The surface this nanobody covered on its target, a YkgJ family cysteine cluster protein from Thermoprotei, was a patchwork. Helices and strands supplied a cluster of hydrophobic side chains and a pair of arginines, while the surrounding loops mixed acidic, polar and greasy residues. All structures and binding effects described here were computed, and none was measured.

Target sequence: MVLTLEDIERITAAGYRLEEFAEYRDGFVRLRNVDGHCVFLDPATGRCRIYPVRPLGCRLYPLVYDPVRDEVLVDDLCPRADEVRRAVGDPNRYRYVMRRLLRSALRTAQVYGEALRNTYPSPKE

Starting nanobody: QVKLEESGGGLVQAGRSLRLSCAASEHNFSNMSLGWFRQAPGKERESVAVIRPDGSSTSYADSVKGRFTISRDNAKKTLYLQMNSLKPEDTAVYYCAAREHRSPFGPSWGQGTQVTVSS

The two are predicted to dock like this:
């Protein structure tokens, strides 16, 4: 998941080190994957170990943002997409929140990108 | 931003088969959720098939179940749709979509490939 500054502040305040949970990849600071899963996945329950302080993007999923069209969508690849569409109504009421997410994510990359590249180099180059 | 390019569409008689391919430009391909969607004229785009990152979890629209097979080749960064026993109702523009499994951003879409099934 792409991380905002606020996400990093909440997760570190919960007792985690940045290097434990974050990596720089493809222009953003992101949650690490371990063995194909989120670093915070509890394998026994299939649940997030940091649920109360989970990233904004995780709180908003299955709502996703198209920054080119400036549109909020229900993720078409979500198995429950139709059910979520019925419950949410107009996803574009979250447009302001998604724009803020993008701005904070880009600033997070500016603030933390150098330090994380040196700690967890991208395996993709 | 993932770049996607569909191929394999065309005109075919009912009851025959086509195989669609979608080439991706993403080195993180193995961690992406992938899907085939279709849009017939005057209709909304609909989900056809979705495949999860590990390839073990697939889902299909009821209208294509048993006839279509989604697959992925992570080494070639390619998504496939094998379409058997084609019907005129399968006529549509077919799109591939890809999304990083845990991202706040929507899927990337290909430009589409036309599939036309004649009776």
């Amino acid at each position: 998941m792409v991380l905002t500054l606020e996400d990093i502040e909440r997760i570190t305040a919960a007792g985690y080190r940045l290097e434990e949970f974050a990596e720089y990849r493809d222009g953003f600071v992101r949650l690490r994957n371990v063995d194909g899963h989120c670093v915070f996945l509890d394998p026994a329950t299939g649940r997030c170990r940091i649920y109360p302080v989970r990233p904004l993007g995780c709180r908003l999923y299955p709502l996703v943002y198209d920054p080119v069209r400036d549109e909020v969508l229900v993720d078409d690849l979500c198995p429950r997409a139709d059910e979520v569409r019925r419950a949410v109504g107009d996803p574009n009421r979250y447009r302001y929140v998604m724009r803020r997410l993008l701005r904070s994510a880009l600033r997070t990359a500016q603030v933390y990108g150098e330090a994380l590249r040196n700690t967890y180099p991208s395996p993709k180059e | 931003q993932v770049k996607l390019e569909e191929s394999g569409g065309g005109l075919v008689q009912a009851g025959r088969s086509l195989r669609l391919s979608c080439a991706a430009s993403e080195h993180n391909f193995s961690n992406m959720s992938l899907g085939w969607f279709r849009q017939a004229p005057g209709k909304e785009r609909e989900s056809v098939a979705v495949i999860r990152p590990d390839g073990s979890s697939t889902s299909y629209a009821d209208s294509v179940k048993g006839r279509f097979t989604i697959s992925r080749d992570n080494a070639k960064k390619t998504l496939y749709l094998q379409m058997n026993s084609l019907k005129p109702e399968d006529t549509a523009v077919y799109y591939c979509a890809a999304r990083e499994h845990r991202s706040p951003f929507g899927p990337s879409w290909g430009q589409g490939t036309q599939v036309t099934v004649s009776s």

At the start, much of the contact came from the binder's CDR3 loop. Its R99 formed a salt bridge with target D75, its E100 paired with target R25 and R30, and its P104 and F105 rested on hydrophobic side chains. Binder S33, F37 and V50 gathered around target L77. Each variant was built on the best design so far, the working design, and compared with it.

After G35D in CDR1 and S103G in CDR3, the binder was predicted to bind far more loosely. G35 had only grazed target L77, and S103 target M1 and V64. The variant had no reliable placement on the target, so its contacts could not be read. A charge beside a leucine or a floppier CDR3 could each have been costly.

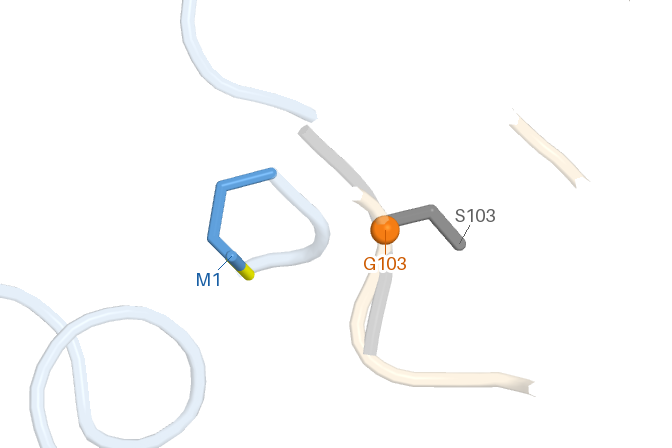
S103G near target M1, with the old side chain in gray, the new one in orange and target residues in blue. Each close-up shows one of several predicted models, with close polar atoms joined by dashes; some don't hold up in repeat predictions, and the text doesn't count them.

The CDR3 pair S103Y and P104I was flagged for a predicted loss of affinity. P104 had nestled against target M1, V2 and L101, with a backbone hydrogen bond to target Y65. No dependable arrangement emerged for the new residues. Isoleucine kept the position hydrophobic, so its branched shape or the bulk of the neighboring tyrosine may have been the trouble.

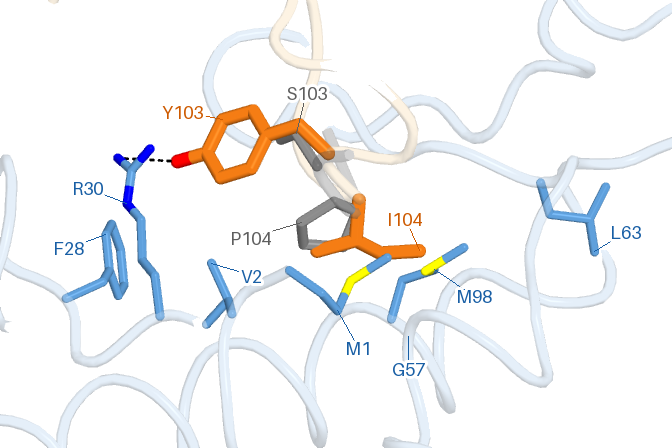
P104I and S103Y, with target residues including M1, V2, F28 and M98.

As I read the prediction, G35Q with S103A was a loss for binding. Q35 made a new hydrogen bond to target D76, while A103 only brushed target V64. The binder shifted, bringing its R45 and R52 onto the target, but its F37 left target D76, its V50 left target L77, and its E100 let go of target R30. The new contacts apparently did not repay those losses.

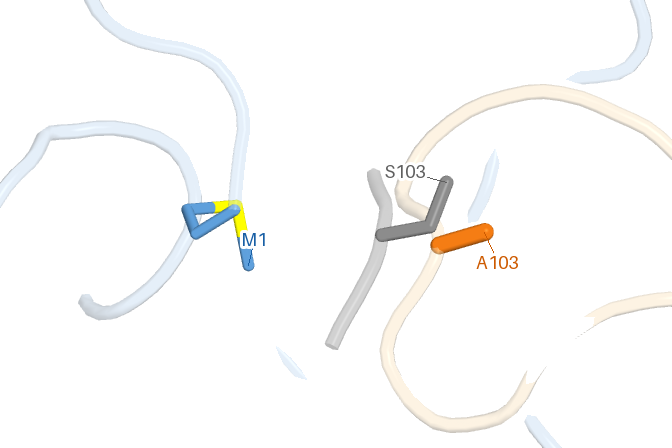
S103A beside target M1.

N28D and V50F versus the working design: a large predicted advantage to the working design. N28, in CDR1, had lain at the fringe of target R25, and V50, in CDR2, against target L77. The variant could not be placed with confidence. Since an aspartate should suit a nearby arginine, I suspect crowding by the phenylalanine, though the edits were never separated.

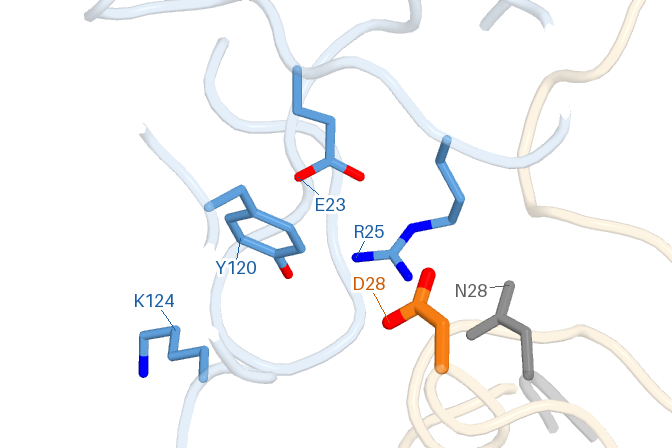
N28D with target E23, R25, Y120 and K124.

The computed verdict on N31H and S103I was sharply reduced binding. N31, in CDR1, had made only glancing contact with target N33, as had S103 with target M1 and V64. Such light contacts did not explain the drop, and the variant offered no trustworthy structure to inspect.

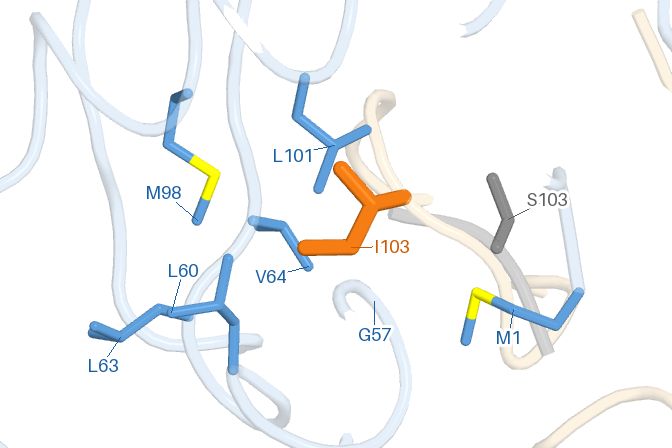
S103I among target residues including M1, L63 and V64.

In simulations of the complex, the variant with R102M and F105I was predicted to bind far less favorably than the working design. In CDR3, R102 had hydrogen-bonded to target N33 and the backbone of target M1 while leaning on target C38. F105 had lain against target F28 and L102. No clear binding mode remained, perhaps because methionine lacks arginine's polar tip, or because isoleucine cannot match the broad face of a ring.

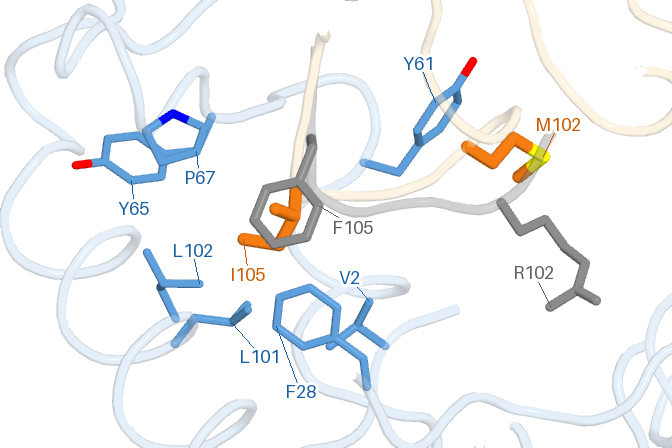
R102M and F105I, with target residues including F28, Y61 and L102.

After E26R in CDR1 and E100R in CDR3, the binder was expected to hold on much more weakly. E26 had sat near the like charge of target D26, and E100 had bridged to target R25 and R30. The new side chains could not be located reliably, but an arginine facing those arginines would plausibly turn attraction into repulsion. The starting sequence remained the working design.

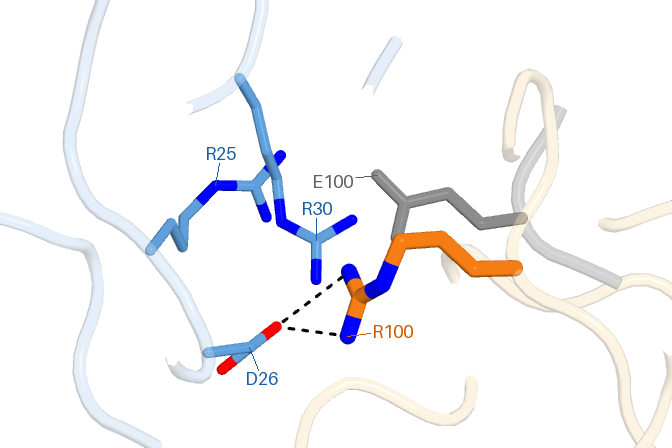
E100R with target R25, D26 and R30.

N31D with P104F was flagged for a predicted gain in affinity, and both edits entered the working design. Where N31 had hardly reached the target, D31 lay against target G36 and hydrogen-bonded to its backbone. F104 kept the backbone bond to target Y65 and spread across target V2, Y65, M98, L101 and L102, suggesting that the ring filled this hydrophobic patch better than proline.

Elsewhere, binder P53 met target G36 and binder R99 reached target Y61 and L77. The bridge from binder E100 to target R30 was lost, as was the backbone bond from binder G106 to target Y65. Either edit, or both, could have driven the gain.

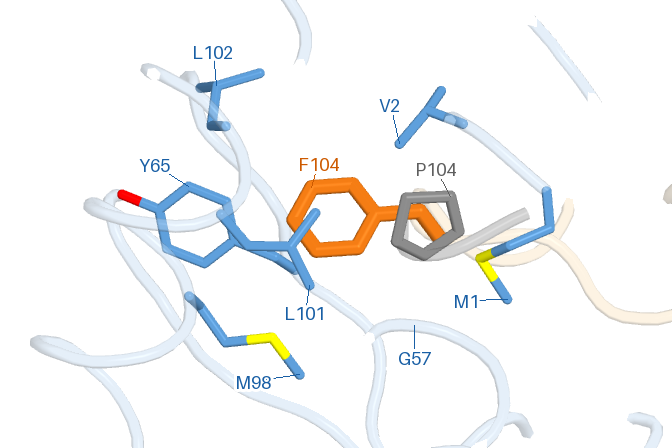
P104F among target residues including V2, Y65, M98, L101 and L102.

The way I see it, R102Q with F105V was a heavy loss for modelled binding. In the working design, R102 rested on target Y61, and F105 on target F28, P67 and L102. The variant found no convincing fit. Valine may have been too small to replace the ring, although the glutamine could also have contributed.

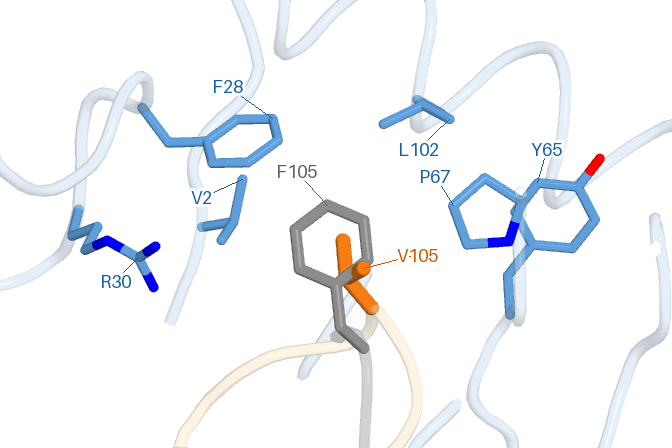
F105V with target residues including F28, P67 and L102.

R102L and G106P versus the working design: predicted advantage to the variant, which was carried forward. Binder L102 stayed against target Y61 and restored the backbone bond to target M1. G106 had merely skimmed target V64, whereas P106 pressed against target V64, Y65, D66 and L73. Proline adds nonpolar surface and stiffens a loop, and leucine suits an aromatic neighbor, so both may have helped. Binder E100 also regained target R30 but drew near the like charge of target D26, while binder D31 and H101 gave up some contact.

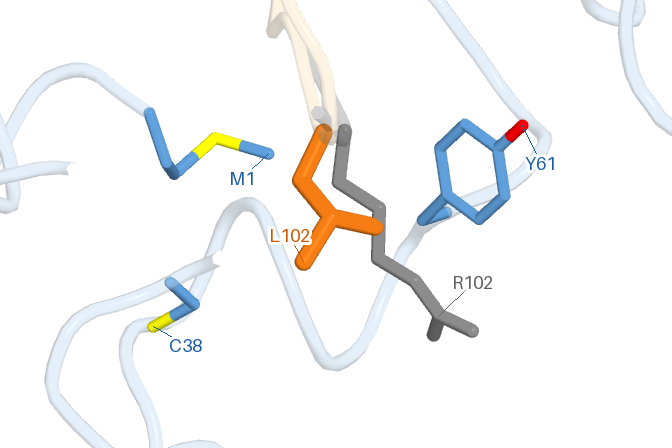
R102L with target M1, C38 and Y61.

The verdict on P53F and L102Q was essentially unchanged predicted binding, so neither was kept. In CDR2, F53 extended the proline's contact with target G36 to target H37 and L41. Q102 traded target Y61 for C38 while keeping the backbone bond to target M1, and binder E100 lost target R30. Glutamine's being tolerated here pointed to F105V as the likelier culprit in the earlier pairing with R102Q.

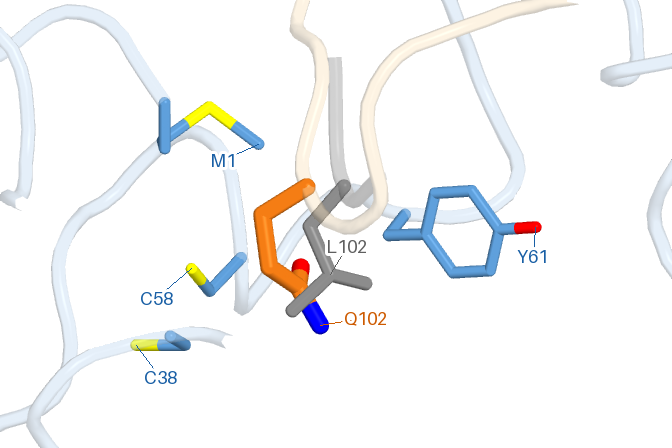
L102Q with target M1, C38, C58 and Y61.

In simulations, the CDR1 variant with M32L, S33V and L34M was predicted to bind more favorably than the working design, which it replaced. Position 32 had no lasting target contact before or after, and positions 33 and 34 stayed at the edge of target L77, so direct contacts did not explain the gain. The loop may have settled differently: binder H101 recovered a hydrogen bond to the backbone of target C38, and binder E100 moved away from both target D26 and R30.

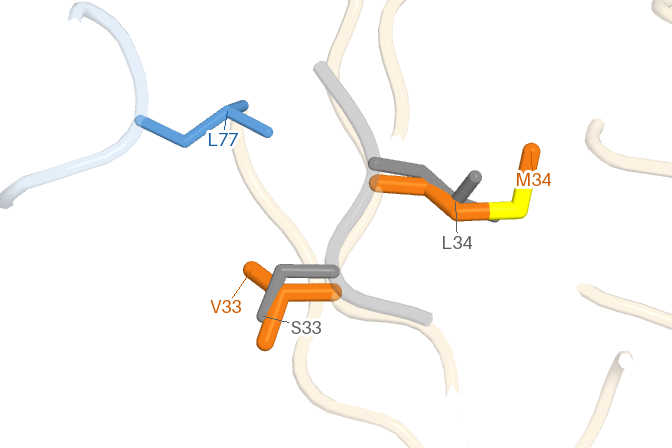
S33V and L34M near target L77.

After G35A and P53R, the binder was predicted to bind more loosely. A35 made fuller contact with target L77 than glycine had, and R53 kept target G36 while adding contact with target D35 and a hydrogen bond to its backbone. However, binder V50 lost target L77, just as in the variant containing G35Q. Even a small side chain at position 35 may have disturbed the packing around that leucine.

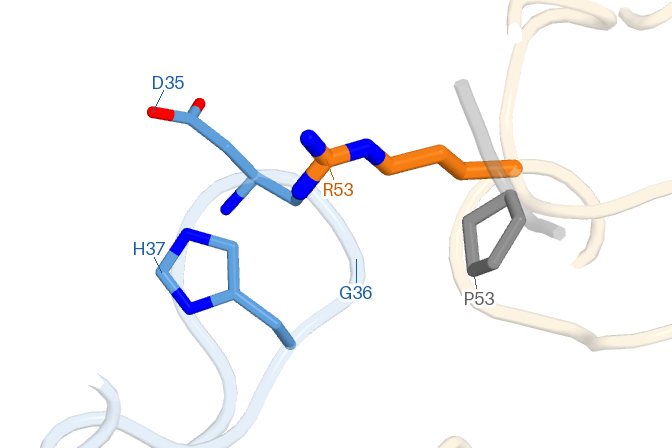
P53R with target D35, G36 and H37.

V33M with F104W was flagged for a large predicted drop in affinity. M33 sat more firmly on target L77 than valine had, and W104 kept all the phenylalanine's partners. The losses lay elsewhere: binder P53 left target G36, binder H101 lost its bond to target C38, and binder L102 slid from target Y61 to C38. Although binder E100 regained target R30, extra bulk at either edited position may have nudged the loops out of place.

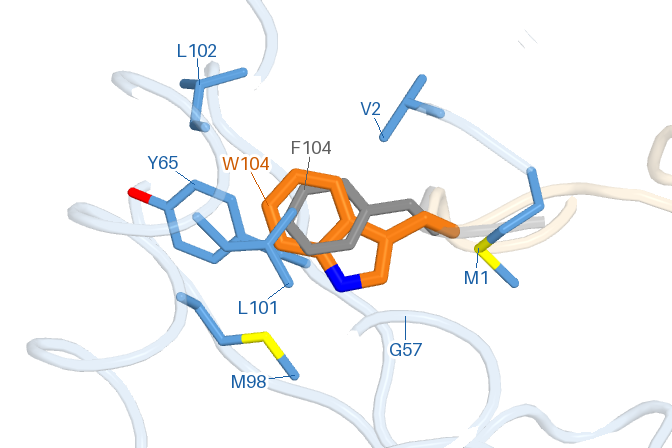
F104W among target residues including V2, Y65, M98 and L101.

On my reading, R99T, L102V and F105I together were a major loss for computed binding. R99 had supplied the salt bridge to target D75, a hydrogen bond to target Y61 and contact with target L77. Binder L102 had engaged target M1 and Y61, and F105 had covered target V2, F28, P67 and L102. No credible complex emerged. The shorter replacements probably could not reach as far, but the blame could not be divided.

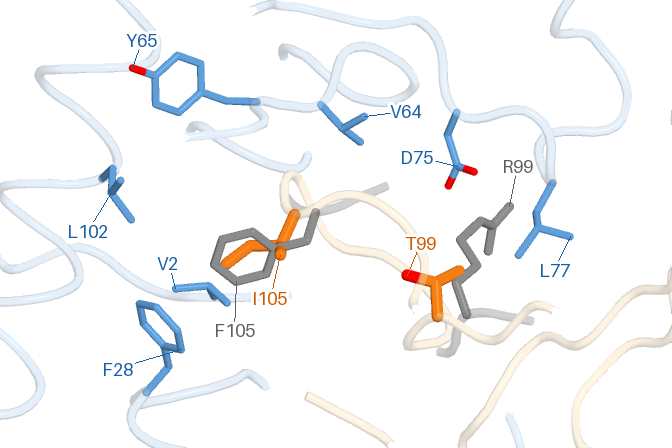
F105I and R99T, with target residues including F28, D75, L77 and L102.

The best design overall carried N31D, M32L, S33V, L34M, R102L, P104F and G106P. It was predicted to bind far better than the start, with a confidently modelled interface.

Final sequence: QVKLEESGGGLVQAGRSLRLSCAASEHNFSDLVMGWFRQAPGKERESVAVIRPDGSSTSYADSVKGRFTISRDNAKKTLYLQMNSLKPEDTAVYYCAAREHLSFFPPSWGQGTQVTVSS

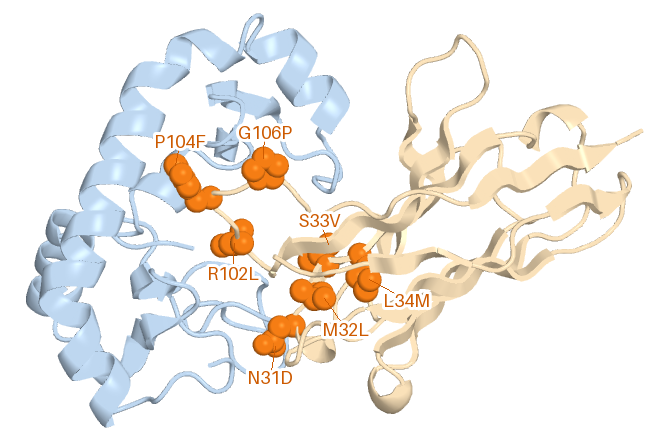
The whole final complex, with the target in pale blue, the binder in pale orange and side chains that differ from the start as orange spheres.

For this target, the predictions favored a hydrophobic CDR3 secured by backbone hydrogen bonds to target M1, C38 and Y65. That meant phenylalanine at binder position 104 for the patch around target M98 and L101, another at 105 against target F28 and P67, and proline at 106 along target V64 to D66. Leucine served at binder position 102, where glutamine also seemed tolerable. Around this core, the favored polar pairings were binder R99 with target D75, binder E100 with target R25, and binder D31 with the backbone of target G36. Binder F37, V50, P107 and W109 covered the target loop at D76 and L77.

The predictions disfavored variants that replaced binder G35 or S103, shrank R99 or F105, reversed the charge of E100, or enlarged V50 or F104. Each of those edits came with others, so these cautions are inferences. Added contacts alone were a poor guide: the favored designs gained them while preserving the binder's aromatic core and its packing around target L77.